The target is a DUF504 domain-containing protein from an uncultured Methanoregula species, and the sequence used may be a single domain of it.

Target sequence: MLTSHELLLKYWHDNRYTFSEIIICYVDRGALGDRSCAYGRDVQALESYYFQVATGRDTKYIPYHRIRKITYAGATMWDHGTLKEKKELPDS

The starting design was a helical minibinder of 89 residues: DAAAAMRLVEEALRSKDDSEPARRIRRAFEEMLRNLERNPSDNLLEAAGEALAFRFQELFGIEISEAEMDALAREIKAYFREVLRRRRQ

Predicted starting complex, target first:
């Protein structure tokens, strides 16, 4: 299974996909919900350890490990629960 | 405590340690420093501390509590803040 970063890179570099169809939901501490989502059209760059998202006031820098879900055209393509379970299962 | 966690990072960053995890964490720190030199914002500093604390845990496979991870992230942020300060002088 691809990591969240690897999946985003796949969509970013492959012309068969429309990156603006992506939604990235991540941990965002600051409200009781502690979650925010970013639209793919607002992603400015995929750096080695974080991605950049344009906001109305500033640029957000979000480490990939904060990502909890990635959807493409409404379909869930990556989910943190699946990745976390996979990591824990082989650990012993 | 945060100081103990940062000592582990500092040992990994020593130039004489040529193990694969140490090489990779040093490269990660160098990469992030270059990004911070281009854009020394508080938002990027916060992300840098958090991302590299996580990267250190990934590479070295040590079990660190959430509180220890948060403390390590704060120490790494402080490390970058100090390095950036020295390079401006």
């Amino acid at each position: 299974m691809l990591t969240s970063h690897e999946l985003l890179l796949k969509y970013w570099h492959d012309n068969r996909y429309t990156f603006s169809e992506i939604i990235i939901c991540y941990v965002d501490r600051g409200a009781l919900g502690d979650r925010s989502c970013a639209y793919g059209r607002d992603v400015q760059a995929l750096e080695s350890y974080y991605f950049q998202v344009a906001t109305g006031r500033d640029t957000k820098y979000i480490p990939y490990h904060r990502i909890r879900k990635i959807t493409y055209a409404g379909a869930t393509m990556w989910d943190h629960g699946t990745l976390k379970e996979k990591k824990e299962l082989p650990d012993s | 405590d945060a100081a103990a966690a940062m000592r582990l990072v500092e040992e990994a960053l020593r130039s004489k340690d040529d193990s694969e995890p140490a090489r990779r964490i040093r490269r990660a720190f160098e990469e992030m420093l270059r990004n911070l030199e281009r854009n020394p914002s508080d938002n990027l500093l916060e992300a840098a501390g958090e991302a590299l604390a996580f990267r250190f845990q990934e590479l070295f496979g040590i079990e660190i509590s959430e509180a220890e991870m948060d403390a390590l992230a704060r120490e790494i942020k402080a490390y970058f803040r100090e390095v950036l300060r020295r390079r401006r002088q």

The site on the target comprised a loop carrying Ser48 and Tyr49, strands presenting Tyr50, Tyr61 and Pro63, and a helix bearing His65 and Arg66. The binder faced it mainly with helices 2 and 3. All structures and binding effects described here were predicted, and none was measured.

Trial 1 made the substitution A47N in binder helix 3, where Ala47 lay against the target's Tyr61 and Pro63. Compared with the running best, still the starting design, it produced much looser predicted binding. Asn47 kept both neighbours and hydrogen-bonded to Arg66 and the Tyr61 backbone, while the binder's Glu50 left Pro63. The new bonds probably could not pay for fitting a larger side chain into a tight space.

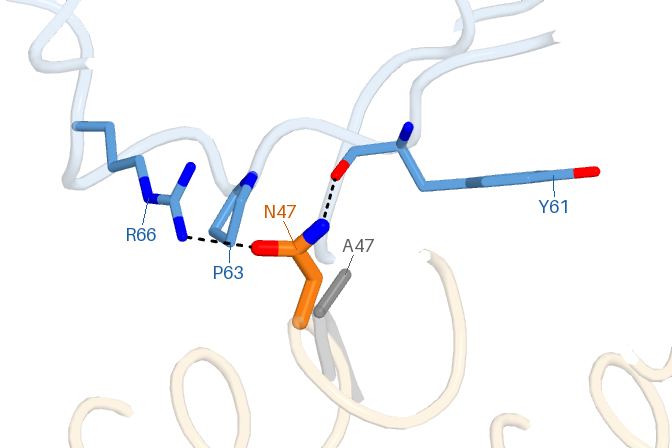
A47N beside target Tyr61, Pro63 and Arg66, with the old side chain gray, the new one orange and target residues blue. In every panel, a dashed line is a polar contact in that particular model; a bond that most other predictions lack is treated as absent in the text.

Trial 2 tested F54K, replacing a helix 3 ring that rested on the target's His65. With this variant, binding was expected to stay about level with the running best. Lys54 also leaned on His65, although the binder's Glu50 lost its hydrogen bond there. Lysine's hydrocarbon stem could apparently stand in for the ring.

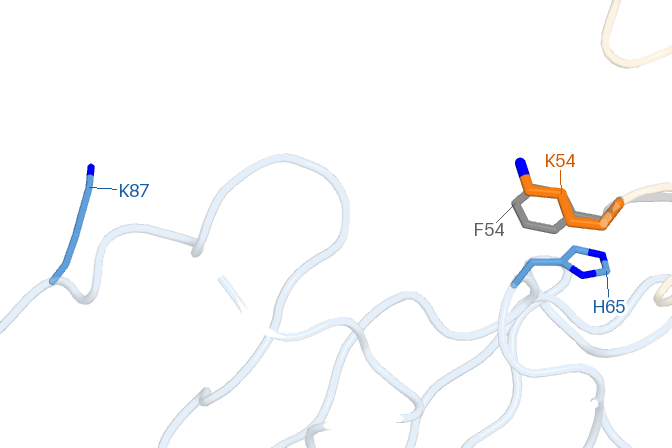
F54K with target His65 and Lys87.

Trial 3 introduced E50K. The binder's Glu50 had touched the target's Pro63, hydrogen-bonded to His65 and formed a salt bridge with Arg66. Predicted binding afterwards was greatly reduced. Lys50 retained only a contact with Arg66, bringing positive charges together, so an attraction had probably become a repulsion.

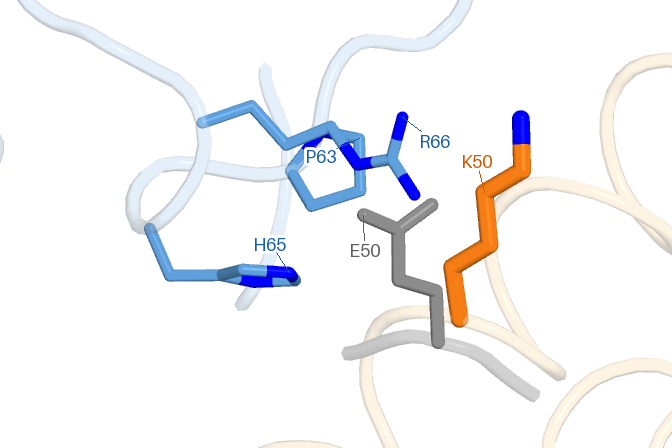
E50K with target Pro63, His65 and Arg66.

Trial 4 made A51E in helix 3, where Ala51 touched the target's Pro63. Against the running best, this produced far looser modelled binding. Glu51 reached Tyr49 as well as Pro63, but the binder's Glu50 lost its Pro63 contact and His65 hydrogen bond. A carboxylate is costly to strip of water, and these rings likely offered little in return.

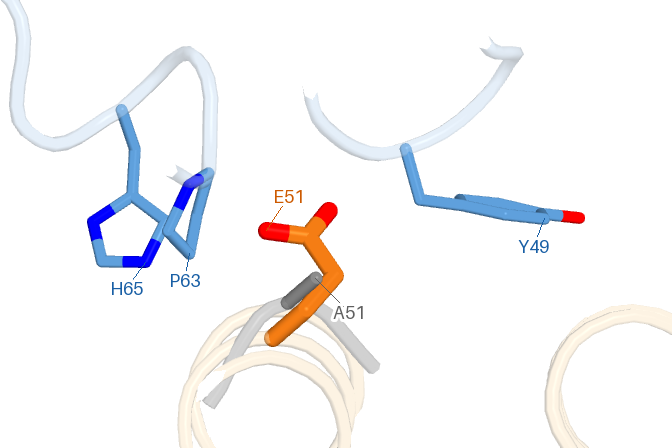
A51E with target Tyr49, Pro63 and His65.

Trial 5 combined A47E/E50Y, replacing the alanine on the target's Tyr61 and Pro63 and the glutamate paired with His65 and Arg66. Binding was expected to fall far below the running best. The binder could not be placed reliably, leaving no new contacts to interpret. Crowding at 47, loss of the acid at 50, or both could have been responsible.

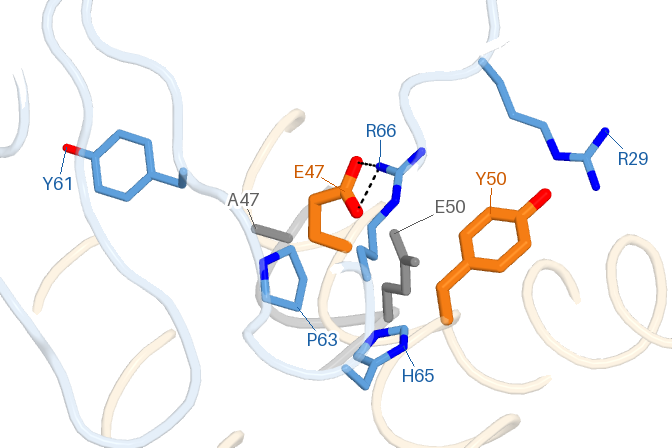
A47E/E50Y with target Arg29, Tyr61, Pro63, His65 and Arg66.

Trial 6 tested L44T/A51V in helix 3. Leu44 had spanned the target's Tyr50 and Tyr61, and Ala51 had met Pro63. Predicted binding was sharply reduced. Val51 added Tyr49, but Thr44 reached only Tyr61, and the binder's Asn43 came away from that ring. Thinner coverage of the tyrosines was a plausible cause, though the substitutions were not tested separately.

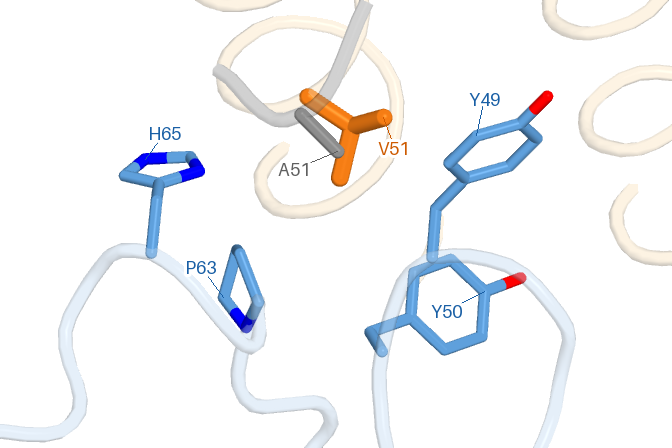
A51V with target Tyr49, Tyr50, Pro63 and His65.

Trial 7 moved to helix 2 with E31D/M32L. Glu31 had hydrogen-bonded to the target's Ser48, and Met32 had lain across Tyr49 and Tyr50. The pair produced predicted binding roughly equivalent to the running best. Asp31 switched its hydrogen bond to Tyr49 and Leu32 covered both tyrosines, while the binder's Glu50 no longer pressed against Arg66. These conservative replacements seemed to do much the same work as the originals.

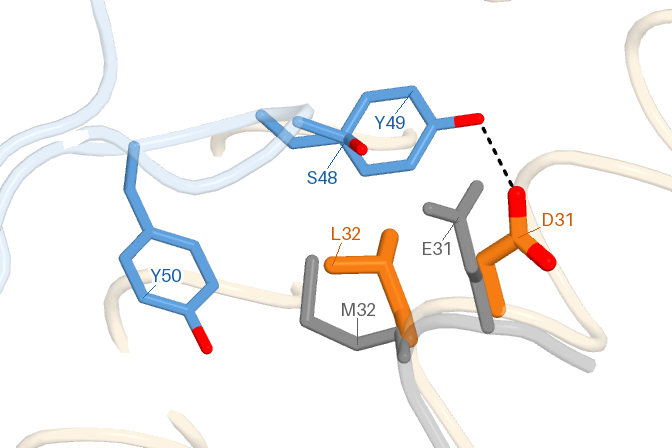
E31D/M32L with target Ser48, Tyr49 and Tyr50.

Trial 8 paired M32L/F54Y, altering the binder's contacts with the target's Tyr49 and Tyr50 at one position and His65 at the other. Binding was expected to remain close to the running best. Each new residue kept its predecessor's partners, and the added hydroxyl of Tyr54 found no hydrogen bond to the target, which may explain the lack of change.

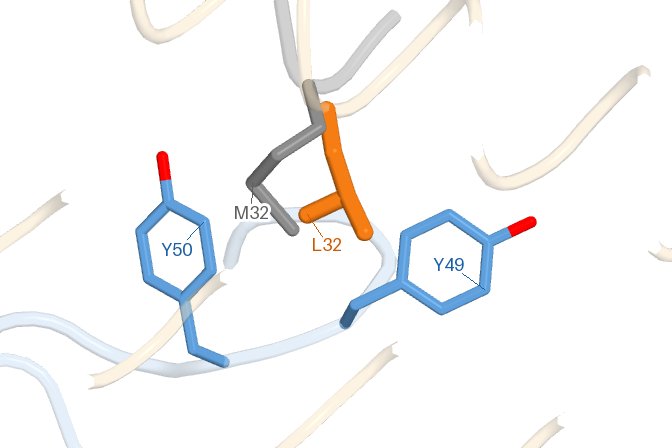
M32L with target Tyr49 and Tyr50.

Trial 9 made A51I, at the alanine whose only target partner was Pro63. Predicted binding improved, and the variant became the running best. Ile51 touched Tyr49, Tyr50 and Pro63 together, while the binder's Ala47 and Glu50 drew away from the proline. Its branched, nonpolar side chain probably filled space among the rings that alanine had left empty.

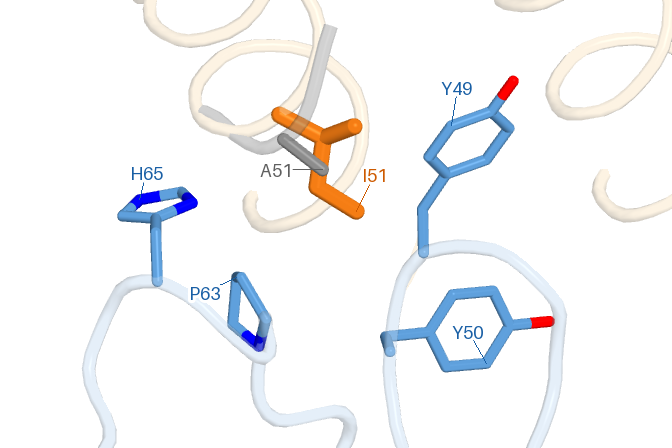
A51I with target Tyr49, Tyr50, Pro63 and His65.

Trial 10 applied N43V/I51Y to this new design. Asn43, in helix 3, had rested on the target's Tyr61 and hydrogen-bonded to the Thr59 backbone, while Ile51 sat among Tyr49, Tyr50 and Pro63. The pair produced far looser predicted binding than the running best, and no trustworthy arrangement of the complex emerged. Tyrosine may have been too bulky, but valine's inability to make the side-chain hydrogen bond could also have mattered.

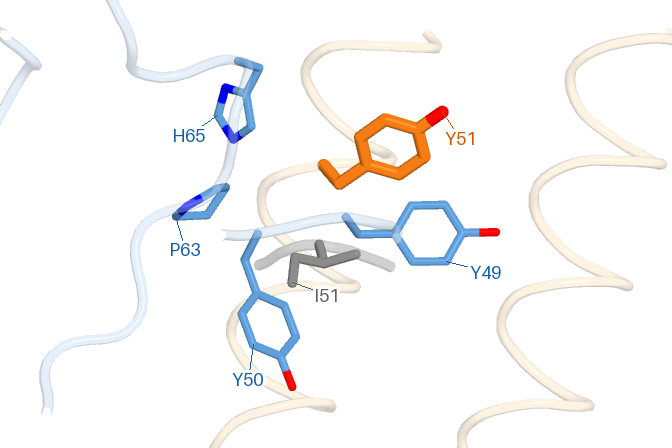
I51Y with target Tyr49, Tyr50, Pro63 and His65.

Trial 11 tested N43V/I51V, replacing the same asparagine beside the target's Thr59 and Tyr61 and the same isoleucine among the rings. Binding was expected to decrease greatly. Val43 kept Tyr61 without the backbone bond, and Val51 fell short of Tyr50, although the binder's Glu50 regained Pro63. Either loss could have contributed.

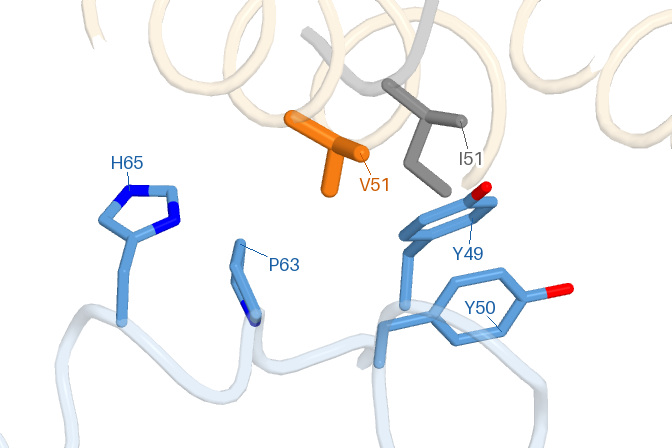
I51V with target Tyr49, Tyr50, Pro63 and His65.

Trial 12 made E50R, at the binder glutamate that held the target's His65 and Arg66. Modelled binding was heavily reduced. Arg50 lost His65 and lay against Arg66, like charge beside like. Together with the lysine result, this suggested that a long polar side chain was not enough and that the sign of the charge mattered.

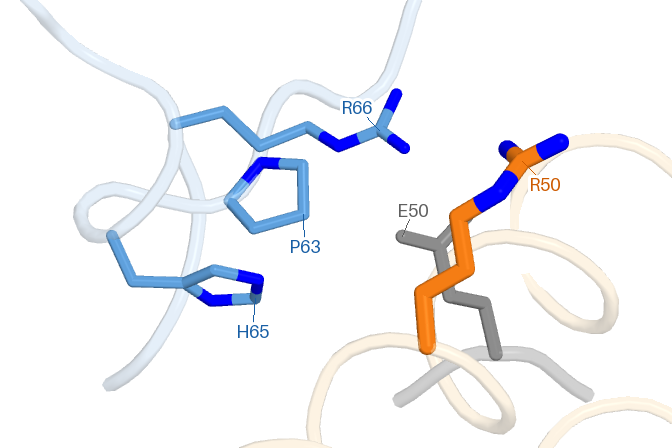
E50R with target Pro63, His65 and Arg66.

Trial 13 tested E31R/N35Y in helix 2. Glu31 had bonded to the target's Ser48 and touched Tyr49, and Asn35 had hydrogen-bonded to Tyr50. The pair produced looser predicted binding than the running best. Arg31 kept only Tyr49, and the binder's Met32 lost that ring. Tyr35 spread over the target's Glu47, Ser48 and Tyr50, hydrogen-bonding to the serine's side chain and backbone. The contacts showed gains as well as losses and did not clearly explain the decline.

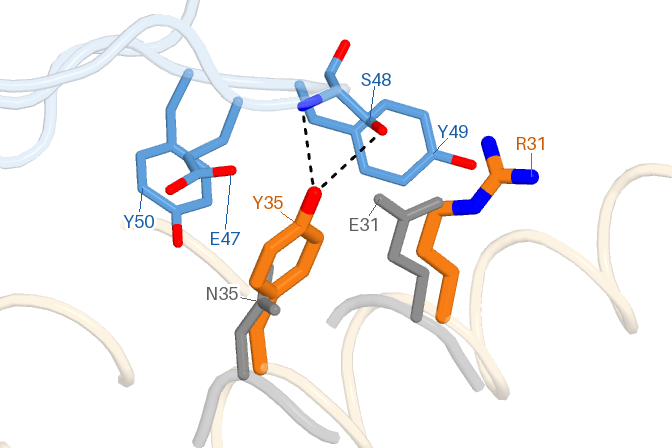
E31R/N35Y with target Glu47, Ser48, Tyr49 and Tyr50.

Trial 14 combined A47R/E50S. Ala47 had been touching the target's Tyr61, and Glu50 its His65 and Arg66. Binding was expected to drop steeply from the running best, and the binder's position was too uncertain to read contacts from. As in trial 5, enlarging residue 47 and removing the acid were both possible causes.

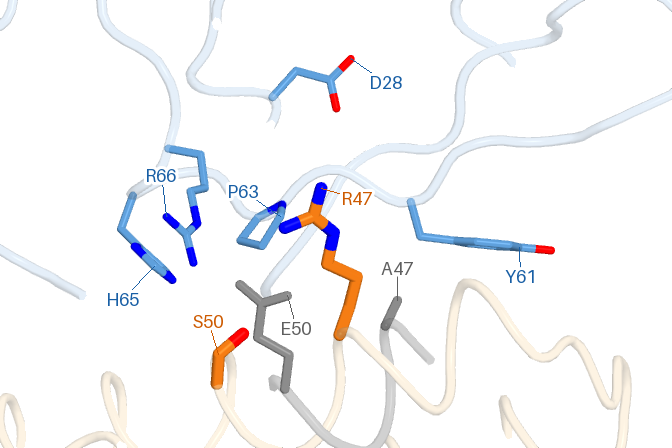
A47R/E50S with target Asp28, Tyr61, Pro63, His65 and Arg66.

Trial 15 made A47L alone, again at the alanine facing the target's Tyr61. Predicted binding was much reduced. Leu47 touched Tyr61 and Pro63, but elsewhere in the binder Asn43 lost its Thr59 bond, Met32 left Tyr49, and Glu31 exchanged Ser48 for Tyr49. Since polar asparagine and nonpolar leucine both fared badly, size was the likelier problem, with the extra bulk perhaps shifting the whole binder.

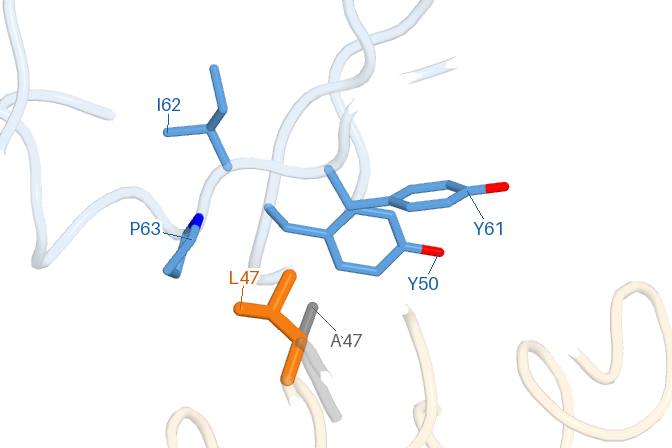
A47L with target Tyr50, Tyr61, Ile62 and Pro63.

Trial 16 tested R38Y/I51M. Arg38, in helix 2, only grazed the target's Glu47, whereas Ile51 engaged Tyr49, Tyr50 and Pro63. This produced far looser predicted binding than the running best, with no dependable model of the complex. Flexible methionine may have fitted less well than isoleucine, but an effect of Tyr38 could not be excluded.

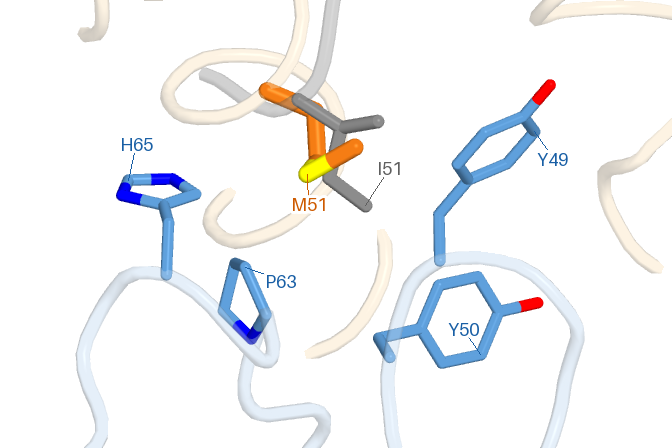
I51M with target Tyr49, Tyr50, Pro63 and His65.

Trial 17 made I51A/F54Y, changing the isoleucine among the target's rings and the phenylalanine on His65. Binding was expected to decrease relative to the running best. Ala51 touched only Pro63, which the binder's Ala47 and Glu50 also regained, and Tyr54 stayed on His65. F54Y had belonged to a neutral pair in trial 8, so losing isoleucine's reach to the tyrosines was the likelier cause.

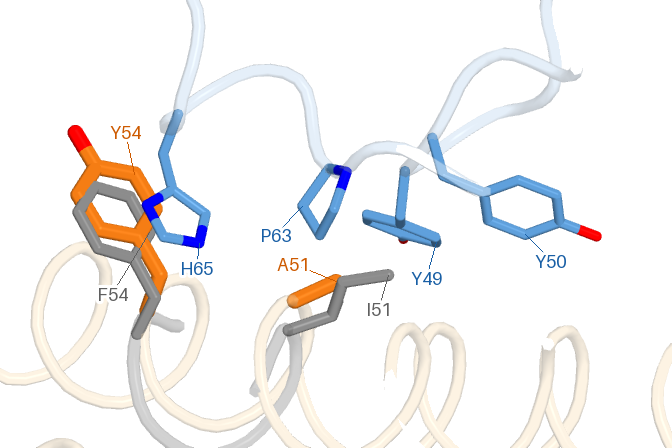
I51A/F54Y with target Tyr49, Tyr50, Pro63 and His65.

Trial 18 introduced N35K, where the binder's Asn35 hydrogen-bonded to the target's Tyr50. Predicted binding was essentially unchanged, and the running best was retained. Lys35 formed a salt bridge with the target's Glu47 instead, apparently an even trade of one polar interaction for another.

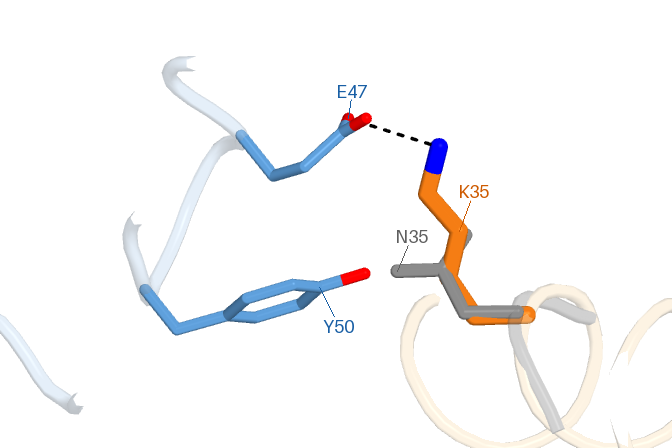
N35K with target Glu47 and Tyr50.

Trial 19 tested E50D/R55L in helix 3. Glu50 had engaged the target's His65 and Arg66, and Arg55 had lain against Tyr49. The pair produced tighter predicted binding and became the running best. Asp50 kept the hydrogen bond and salt bridge and also touched Pro63, while Leu55 stayed on Tyr49. The binder's Ala47 regained Pro63, and its Asp70 lost a salt bridge to Arg29. The shorter acid may have let the helix settle closer, or leucine may have suited the ring better; neither was tested alone.

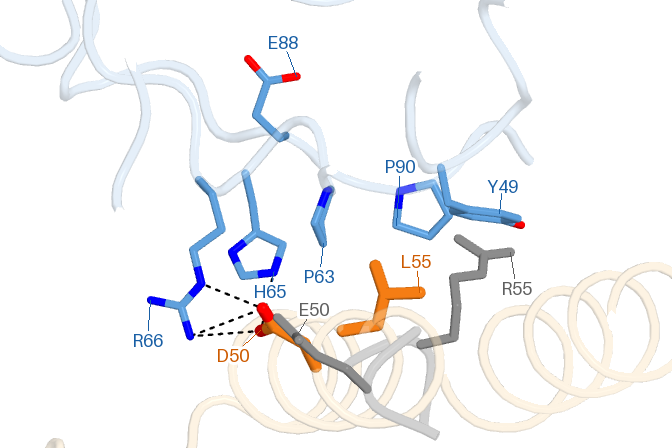
E50D/R55L with target Tyr49, Pro63, His65, Arg66, Glu88 and Pro90.

The best design overall carried E50D/A51I/R55L. It was predicted to bind far better than the starting design, and its interface was modelled with confidence.

Final sequence: DAAAAMRLVEEALRSKDDSEPARRIRRAFEEMLRNLERNPSDNLLEAAGDILAFLFQELFGIEISEAEMDALAREIKAYFREVLRRRRQ

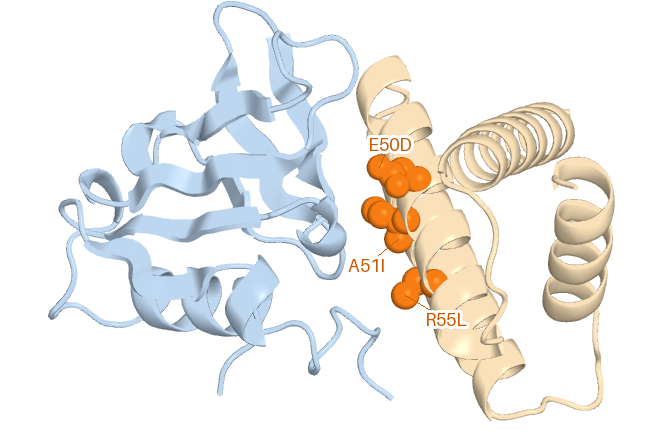
The final complex, with the target pale blue, the binder pale orange and side chains that differ from the start as orange spheres.

For this target, the predictions favor a binder whose helix 3 fits closely over the tyrosines and Pro63 and presents an acid to His65 and Arg66. That means aspartate or glutamate at binder position 50, alanine at 47 against Tyr61, and isoleucine at 51 to span Tyr49, Tyr50 and Pro63. Leu44 on the tyrosines, Asn43 at the Thr59 backbone and Leu55 on Tyr49 belong to the favored design, though their evidence came only from paired substitutions.

Other binder positions appear more permissive: methionine or leucine at 32, either acid at 31, asparagine or lysine at 35, and phenylalanine, tyrosine or lysine at 54. The predictions argue against a positive charge at 50, larger side chains at 47 and a carboxylate at 51, and they give no support to valine, methionine or tyrosine in place of Ile51.